Target, a DUF2202 domain-containing protein from Gemmatimonadota (possibly a single domain of it): MACGADEGPVAPTVTDTELAGILLAAIQDEYHAEAVYEGVLDDFGQVLPFANIVNAEIRHSTAIARLYENRGWDVPLNEWTPVDVPHFRTIVQACAVGVEGELANIALYDDLLAGVTLPLDVLQVFSTNRAASLEHHLPAFERCSEGVWTSG

Starting nanobody, numbered sequentially along the chain: QVQLQESGGGLVMTGGSLRLSCAVSGRTNIIRSMAWFRQAPGKEREFVSGMRWSSGSTYSADSVKDRFTISRDKTKNTVYLQMNSLKPEDTAVYYCAAALLVLTEGDTSDDFFDYWGQGTQVTVSS

Predicted complex (target, then binder):
């Protein structure tokens, strides 16, 4: 019987310890972005794009939290507070920092995706989160940093 | 995973005051926003007042913003609605609601909120 004897090479899987560290890096970055963007809303009101993107960051961290839960692991808490994050004098300054934060988030996911062979559920979540930052958040903050924003 | 229990409802005369409480239990660390809604008989449920949990920032419907105040006690995981200058039009079942997302000005529909209490009756007599 040919099928039972043909065991091709098994790709190395990331260890639980390595994966926990990878998930922690990702979820902490999403938590930090959430805290920064909520701080902008507290300081300036319902300013776009921050009003939309803060909830996208919560959706991103929630998706990562599910990866922990699927494995029976405790989900790290979001411990950032309004006093722990930078505050800005102007909306344009905040948007420029948003650009830098989204670029750093995209680079983080690139690093995490390139390191080891990851489980498919992790790959899907990371790829989806990275795409939102690259295709939606970054362009929105770039427009805002050039002076194109609206108050809510 | 999150349970909400309202209390403090009752009968009050026009011009009177009432304070509602909402006790929050379970996985409270995932909650980012709290709100009060109300529903009079035969009407749709409507947003009354809401707040962002971490900052305490609030938003209230225009019809109540001069008379009703939402507040919280983080140590007790409790949200309050102080209702002053009550009118017969305020007669309704009042619901506490919680959301996993940060409340913004446009997010006053039922669909934004993930968890709901059973409601407490407020009756304002003339």
């Amino acid at each position: 019987m040919a099928c039972g004897a043909d065991e091709g090479p098994v790709a190395p899987t990331v260890t639980d310890t390595e994966l926990a560290g990878i998930l922690l890096a990702a979820i902490q970055d999403e938590y930090h972005a959430e805290a920064v963007y909520e701080g902008v809303l507290d300081d300036f009101g319902q300013v776009l794009p921050f009003a939309n993107i803060v909830n996208a960051e919560i959706r991103h961290s929630t998706a990562i939290a599910r990866l922990y839960e699927n494995r029976g692991w405790d989900v790290p808490l979001n411990e950032w507070t309004p006093v722990d994050v930078p505050h800005f004098r102007t909306i344009v300054q905040a948007c420029a920092v948003g650009v830098e934060g989204e670029l750093a988030n995209i680079a983080l996911y690139d690093d995490l995706l390139a390191g080891v062979t990851l489980p498919l559920d992790v790959l899907q979540v990371f790829s989806t989160n990275r795409a939102a930052s690259l295709e939606h958040h970054l362009p929105a903050f770039e427009r805002c940093s050039e002076g194109v924003w609206t108050s809510g | 995973q999150v349970q909400l229990q309202e209390s403090g409802g009752g009968l009050v005369m026009t011009g009177g005051s009432l304070r509602l409480s909402c006790a929050v239990s379970g996985r409270t660390n995932i909650i980012r926003s709290m709100a009060w809604f109300r529903q009079a008989p035969g009407k749709e449920r409507e947003f009354v007042s809401g707040m962002r949990w971490s900052s305490g920032s609030t938003y209230s419907a225009d019809s109540v913003k001069d008379r009703f105040t939402i507040s919280r006690d983080k140590t007790k995981n409790t949200v309050y609605l102080q209702m002053n200058s009550l009118k017969p039009e305020d007669t309704a079942v009042y619901y506490c609601a919680a959301a996993l997302l940060v409340l913004t000005e446009g997010d006053t529909s039922d669909d934004f909120f993930d968890y709901w209490g059973q409601g407490t009756q407020v009756t304002v007599s003339s």

All structures and outcomes here come from computer prediction, and none has been measured.

## Candidate 1: L101→F and V102→P

The L101→F, V102→P variant is predicted to bind far less avidly than its parent, the starting nanobody. In the parent, these CDR3 residues lie against a helical surface: L101 on target N55 and I58, and V102 on target E38, V54 and I58. The backbone of V102 also hydrogen-bonds to target N55. The variant cannot be placed reliably. Proline has no backbone NH and restricts the loop, while phenylalanine adds bulk, so either could be responsible.

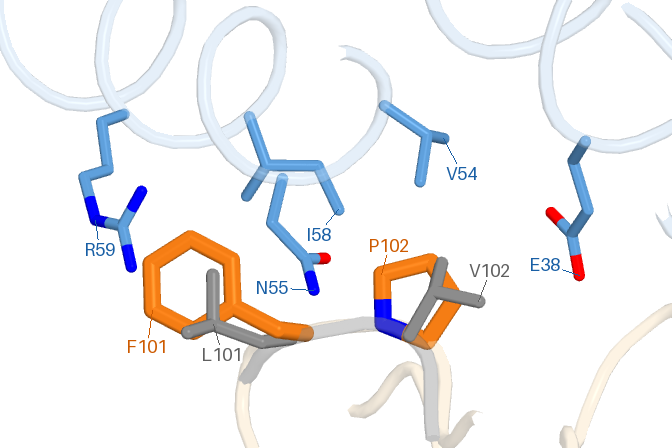
L101→F and V102→P overlaid on the parent's pose near target E38, V54, N55, I58 and R59, with old side chains gray, new ones orange and target residues blue. Dashes in these pictures mark polar contacts in a single prediction; the text goes by what most predictions agree on, which may be fewer bonds.

## Candidate 2: V102→P and L103→F

With V102→P and L103→F, predicted affinity is much lower than the parent's. L103, also in CDR3, has no consistent contact with the target to lose, and again no dependable binding position emerges. Suspicion falls on the proline shared with candidate 1, although it is never tested alone.

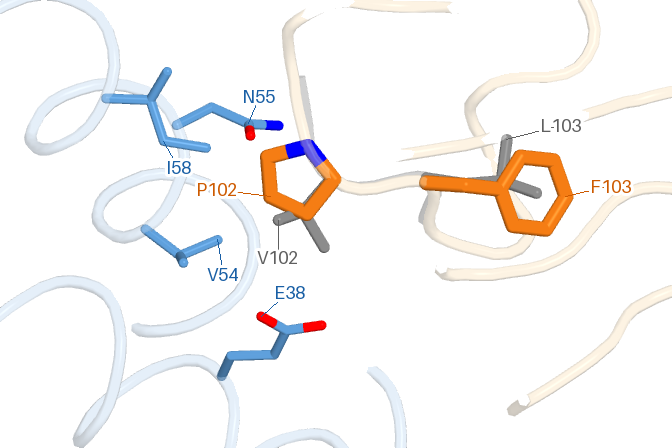
V102→P and L103→F overlaid on the parent's pose, with target E38, V54, N55 and I58.

## Candidate 3: V102→H and E105→Y

Consider V102→H with E105→Y, which greatly worsens modelled binding. In the parent, CDR3 residue E105 rests against target loop residue Q46 and hydrogen-bonds to it through the backbone. The variant's placement is uncertain. A polar histidine ring may suit target V54 and I58 poorly, but the tyrosine could also contribute.

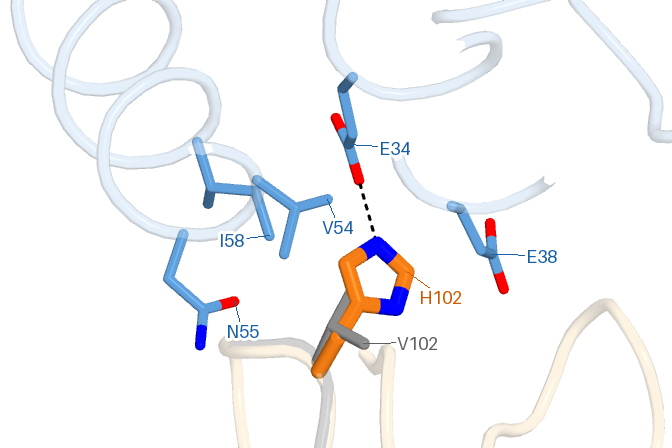
V102→H beside target E34, E38, V54, N55 and I58.

## Candidate 4: S55→Y

The predicted grip of the S55→Y variant loosens. The binder's S55, in CDR2, hydrogen-bonds to target D42, and with tyrosine there the complex is no longer modelled with confidence. Tyrosine keeps a hydroxyl but holds it at the far end of a rigid ring, probably too far out to reproduce serine's bond.

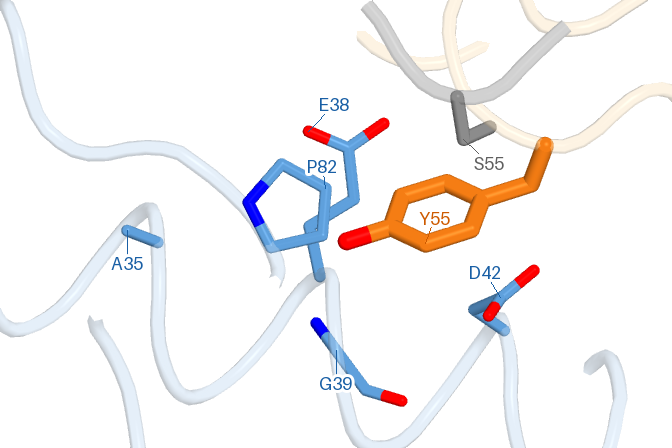
S55→Y among target A35, E38, G39, D42 and P82.

## Candidate 5: R27→T and S55→R

The R27→T, S55→R variant is expected to bind about as well as the parent, which is kept. In CDR1, threonine gives up R27's salt bridge to target E69. In CDR2, the new arginine only grazes target D42. Binder S57 also loses its bond to D42, and V102 leaves target E38 and I58.

New contacts may compensate: binder R52 forms a salt bridge with target E38, binder S54 hydrogen-bonds to that same glutamate, and binder Y59 hydrogen-bonds to target Q46. Position 55 can evidently hold a long side chain, perhaps because arginine is flexible and its charge suits this acidic patch.

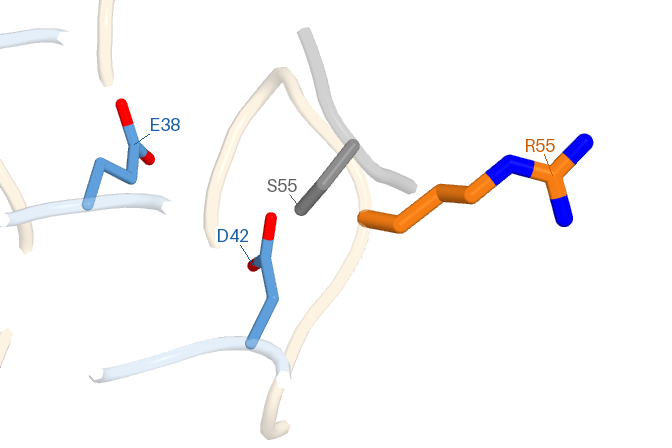
S55→R next to target E38 and D42.

## Candidate 6: R27→S and N29→D

For R27→S with N29→D, computed affinity is higher than the parent's, and this candidate becomes the new parent. Serine drops the salt bridge to target E69, while aspartate leans on target loop residue L77 just as asparagine did. Outside CDR1, binder S54 gains a hydrogen bond to target E38. That bond may help, but the gain cannot be assigned to either replacement. The bridge to E69 appears dispensable.

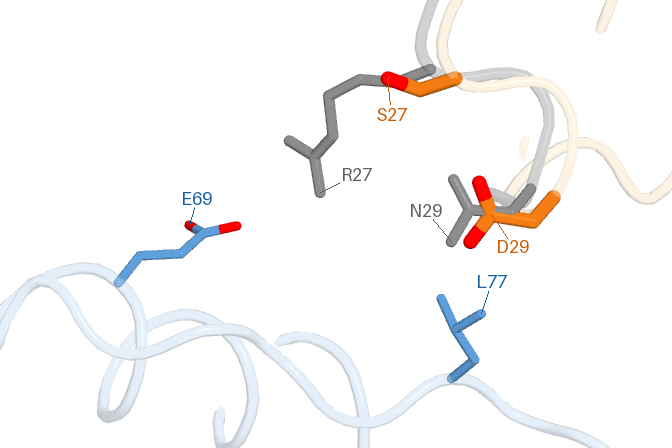
N29→D and R27→S, shown with target E69 and L77.

## Candidate 7: R32→S and L100→Q

Consider R32→S with L100→Q, which sharply weakens predicted binding. R32 in CDR1 forms a salt bridge with target E34 and lies against target I58, which CDR3 residue L100 only brushes. No trustworthy complex is obtained for the variant. Serine has neither arginine's charge nor its reach, a plausible cause, though glutamine also makes a nonpolar position polar.

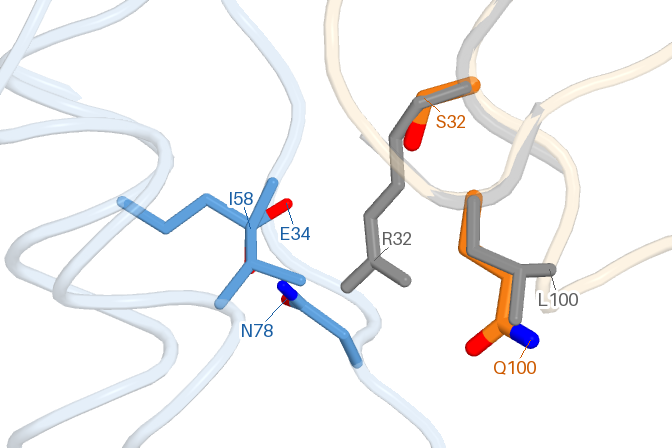
R32→S and L100→Q overlaid on the parent's pose near target E34, I58 and N78.

## Candidate 8: S55→V and T104→P

With S55→V and T104→P, the modelled grip loosens greatly. The parent's S55 hydrogen-bonds to target D42 and its T104 sits against target Q46, whereas the variant has no clear position on the target. Valine's side chain cannot hydrogen-bond, and proline may distort CDR3. The two effects cannot be separated.

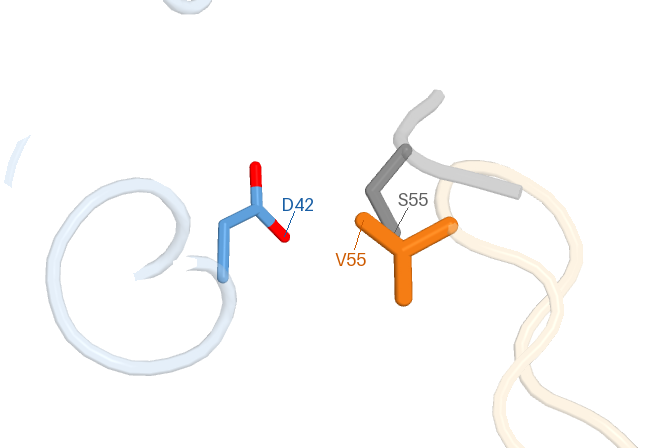
S55→V beside target D42.

## Candidate 9: L100→D and L101→Q

The L100→D, L101→Q variant is predicted to bind far less avidly than the parent. L101 covers target N55 and I58, with L100 at the edge of I58. With both leucines gone, the binder cannot be positioned reliably. Polar side chains probably make a poor cover for the isoleucine, and aspartate adds negative charge near an acidic surface.

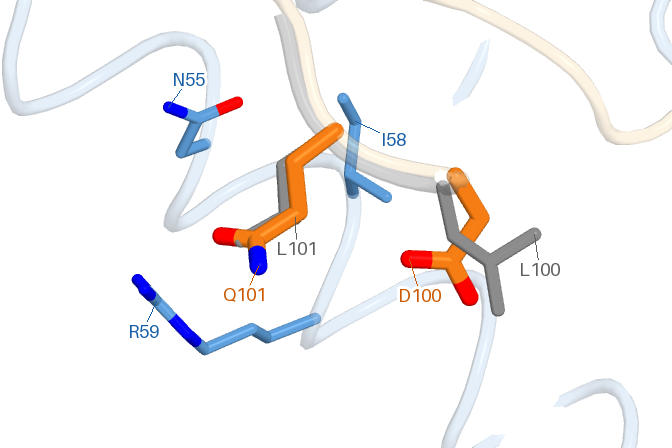
L100→D and L101→Q overlaid on the parent's pose, with target N55, I58 and R59.

## Candidate 10: D29→S and R52→K

After D29→S and R52→K, expected affinity is much lower than the parent's. Binder D29 contacts target L77, while R52 in CDR2 lies along target L41 and forms a salt bridge with target D42. The variant's binding position is unresolved. Lysine keeps the charge but lacks arginine's flat, branched hydrogen-bonding tip, which may matter here. The shorter serine at position 29 could also be at fault.

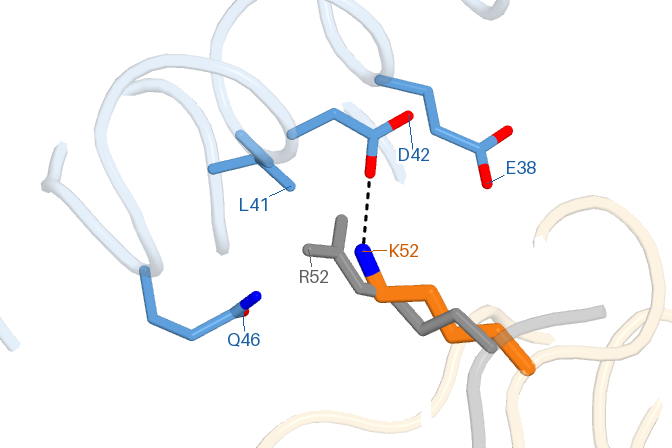
R52→K among target E38, L41, D42 and Q46.

## Candidate 11: V102→E

Consider V102→E, which on its own greatly worsens computed binding. In the current parent, V102 rests on target V54 and keeps its backbone bond to target N55. The glutamate variant finds no convincing fit. Its carboxylate would face a nonpolar patch close to target E38, so both burial of a charge and repulsion are likely costs.

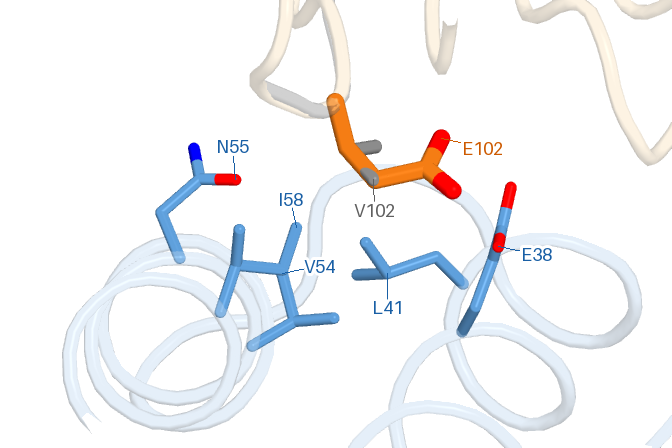
V102→E overlaid on the parent's pose near target E38, L41, V54, N55 and I58.

## Candidate 12: R32→N and Y59→H

The predicted grip of the R32→N, Y59→H variant loosens markedly. In the parent, R32 engages target E34 and I58, and Y59 of CDR2 lies against target Q46 and hydrogen-bonds to it. The variant's arrangement is too uncertain to show contacts. Asparagine cannot form the salt bridge and histidine is shorter than tyrosine, so both sites may suffer.

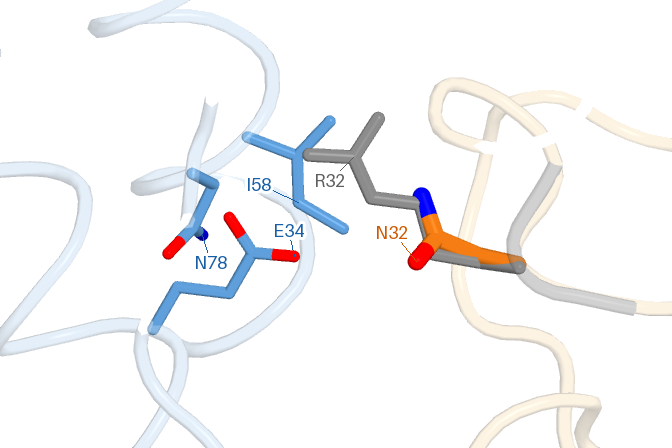
R32→N overlaid on the parent's pose, with target E34, I58 and N78.

## Candidate 13: R32→V and Y59→Q

The R32→V, Y59→Q variant is expected to bind much less avidly than the parent, and it too cannot be placed with confidence. Valine offers a nonpolar surface for target I58 but no charge for E34, and glutamine removes the ring beside target Q46. Serine, asparagine and valine at binder position 32 all accompany large losses. This suggests that the arginine matters, though each comes with a second replacement.

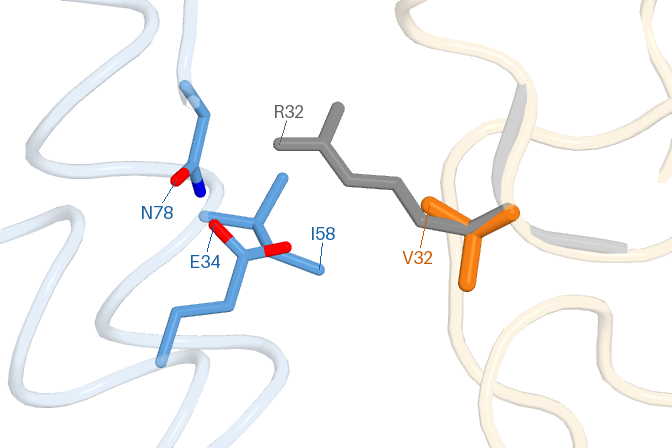
R32→V overlaid on the parent's pose near target E34, I58 and N78.

## Candidate 14: V102→L

With V102→L, modelled affinity is higher than the parent's, and the replacement is carried forward. Leucine retains the contact with target V54 and the backbone bond to target N55, and it extends to target E38. In CDR2, the hydrogen bond to E38 passes from binder S54 to binder S55. An extra carbon probably fills the site better, without the charge, ring or backbone restraint of the earlier replacements here.

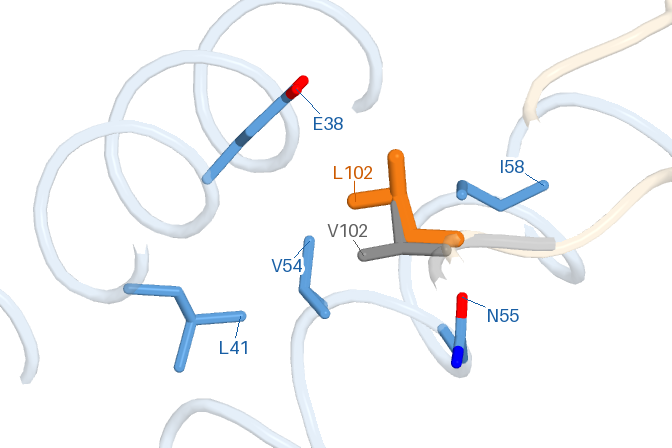
V102→L among target E38, L41, V54, N55 and I58.

## Candidate 15: S54→L and L102→M

Consider S54→L with L102→M, which greatly worsens predicted binding. Binder S54 skims target E38, W80 and P82, and its replacement only skims target E34 and E38. Methionine keeps the contacts of L102 and adds target E34 and I58. Binder R32 and S55 also settle against target E34 and E38, respectively.

These broader contacts do not explain the loss. A nonpolar leucine beside the glutamates, or methionine's greater flexibility, may carry a cost.

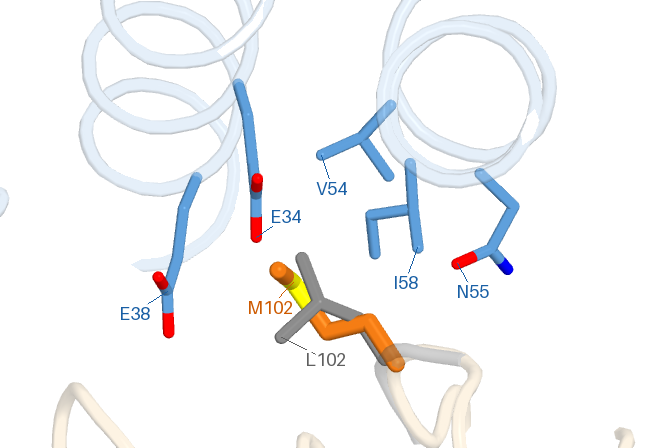
L102→M beside target E34, E38, V54, N55 and I58.

## Candidate 16: L101→D and E105→T

With L101→D and E105→T, the computed grip loosens greatly. L101 now spans target N55, I58 and R59, whereas E105 makes only slight contact with target Q46. The variant yields no reliable complex. Although aspartate might pair with target R59, it removes the nonpolar cover for I58. That seems the likelier cause, but the threonine cannot be excluded.

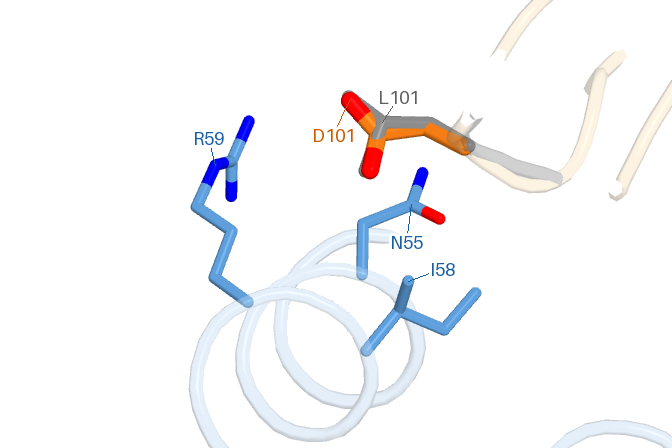
L101→D overlaid on the parent's pose, with target N55, I58 and R59.

## Candidate 17: L100→V and D107→N

The L100→V, D107→N variant is predicted to bind more avidly than the parent and takes its place. Both CDR3 positions remain peripheral, with residue 100 brushing target I58 and residue 107 brushing target N55, before and after. Binder S55 gains a contact with target P82. These small changes say little about the cause. Valine may support the loop's shape, or removing a negative charge may suit the acidic target.

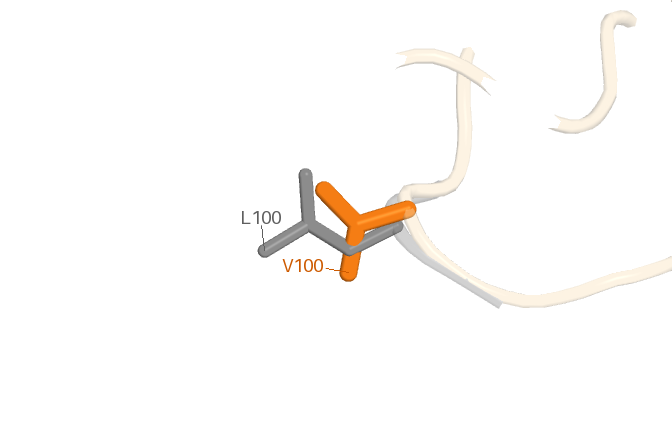
L100→V, with no target residue close enough to be drawn.

## Candidate 18: D110→E

For D110→E, expected affinity is about the same as the parent's, and the replacement is not adopted. Neither side chain at this CDR3 position makes lasting contact with the target. Keeping the charge while adding a carbon presumably changes little at the interface.

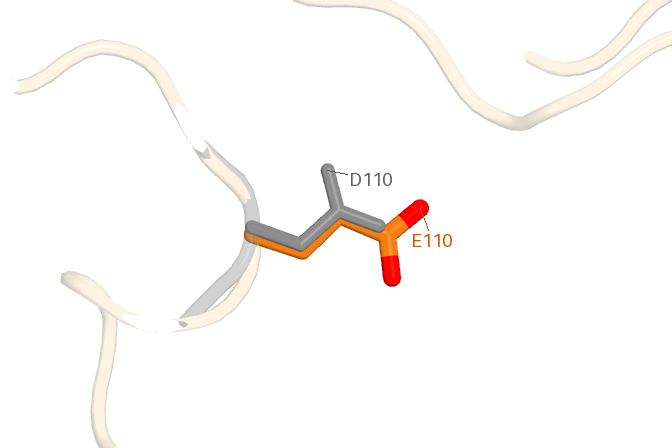
D110→E, with no target residue near enough to appear.

## The resulting design

Candidate 17 is the best design overall, carrying R27→S, N29→D, L100→V, V102→L and D107→N. Its interface is modelled with confidence, and it is predicted to bind far better than the starting nanobody.

Its sequence: QVQLQESGGGLVMTGGSLRLSCAVSGSTDIIRSMAWFRQAPGKEREFVSGMRWSSGSTYSADSVKDRFTISRDKTKNTVYLQMNSLKPEDTAVYYCAAAVLLLTEGNTSDDFFDYWGQGTQVTVSS

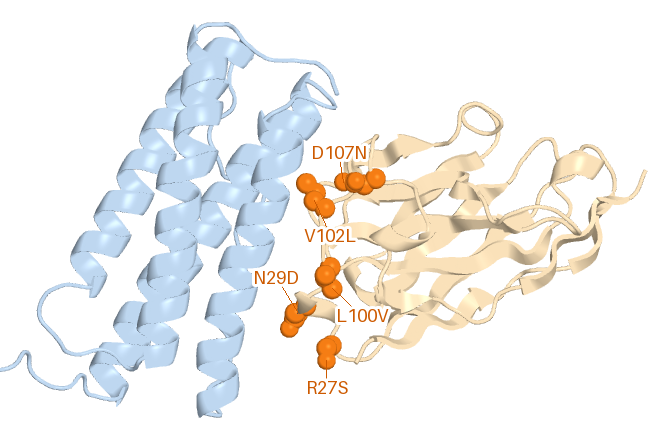
The whole final complex, with the target pale blue, the binder pale orange and side chains that differ from the start as orange spheres.

## What this target wants from a binder

The predictions favor aliphatic CDR3 side chains over the target's helical patch around V54 and I58. Binder L101 covers target N55, I58 and R59, while L102 meets target E38 and V54 and bonds to N55 through its backbone. Position 102 has the clearest evidence: leucine is preferred to valine, and glutamate is strongly disfavored.

For the neighboring acidic residues, the predictions favor arginines and small hydroxyl side chains. Binder R32 bridges to target E34 and lies on I58, and binder R52 bridges to target D42 and lies along E38 and L41. Binder S55 hydrogen-bonds to target E38 and D42 and touches P82, and binder S57 also bonds to D42. At the edges, binder D29 rests on target L77 and the backbone of binder E105 bonds to target Q46. The salt bridge to target E69 is not needed.

Single replacements argue against negative charge at binder position 102 and tyrosine at 55. Paired replacements, with less certain attribution, argue against proline at 102 or 104, polar residues at 100 and 101, and giving up either R32 or R52. Extra contacts alone do not ensure better predicted binding.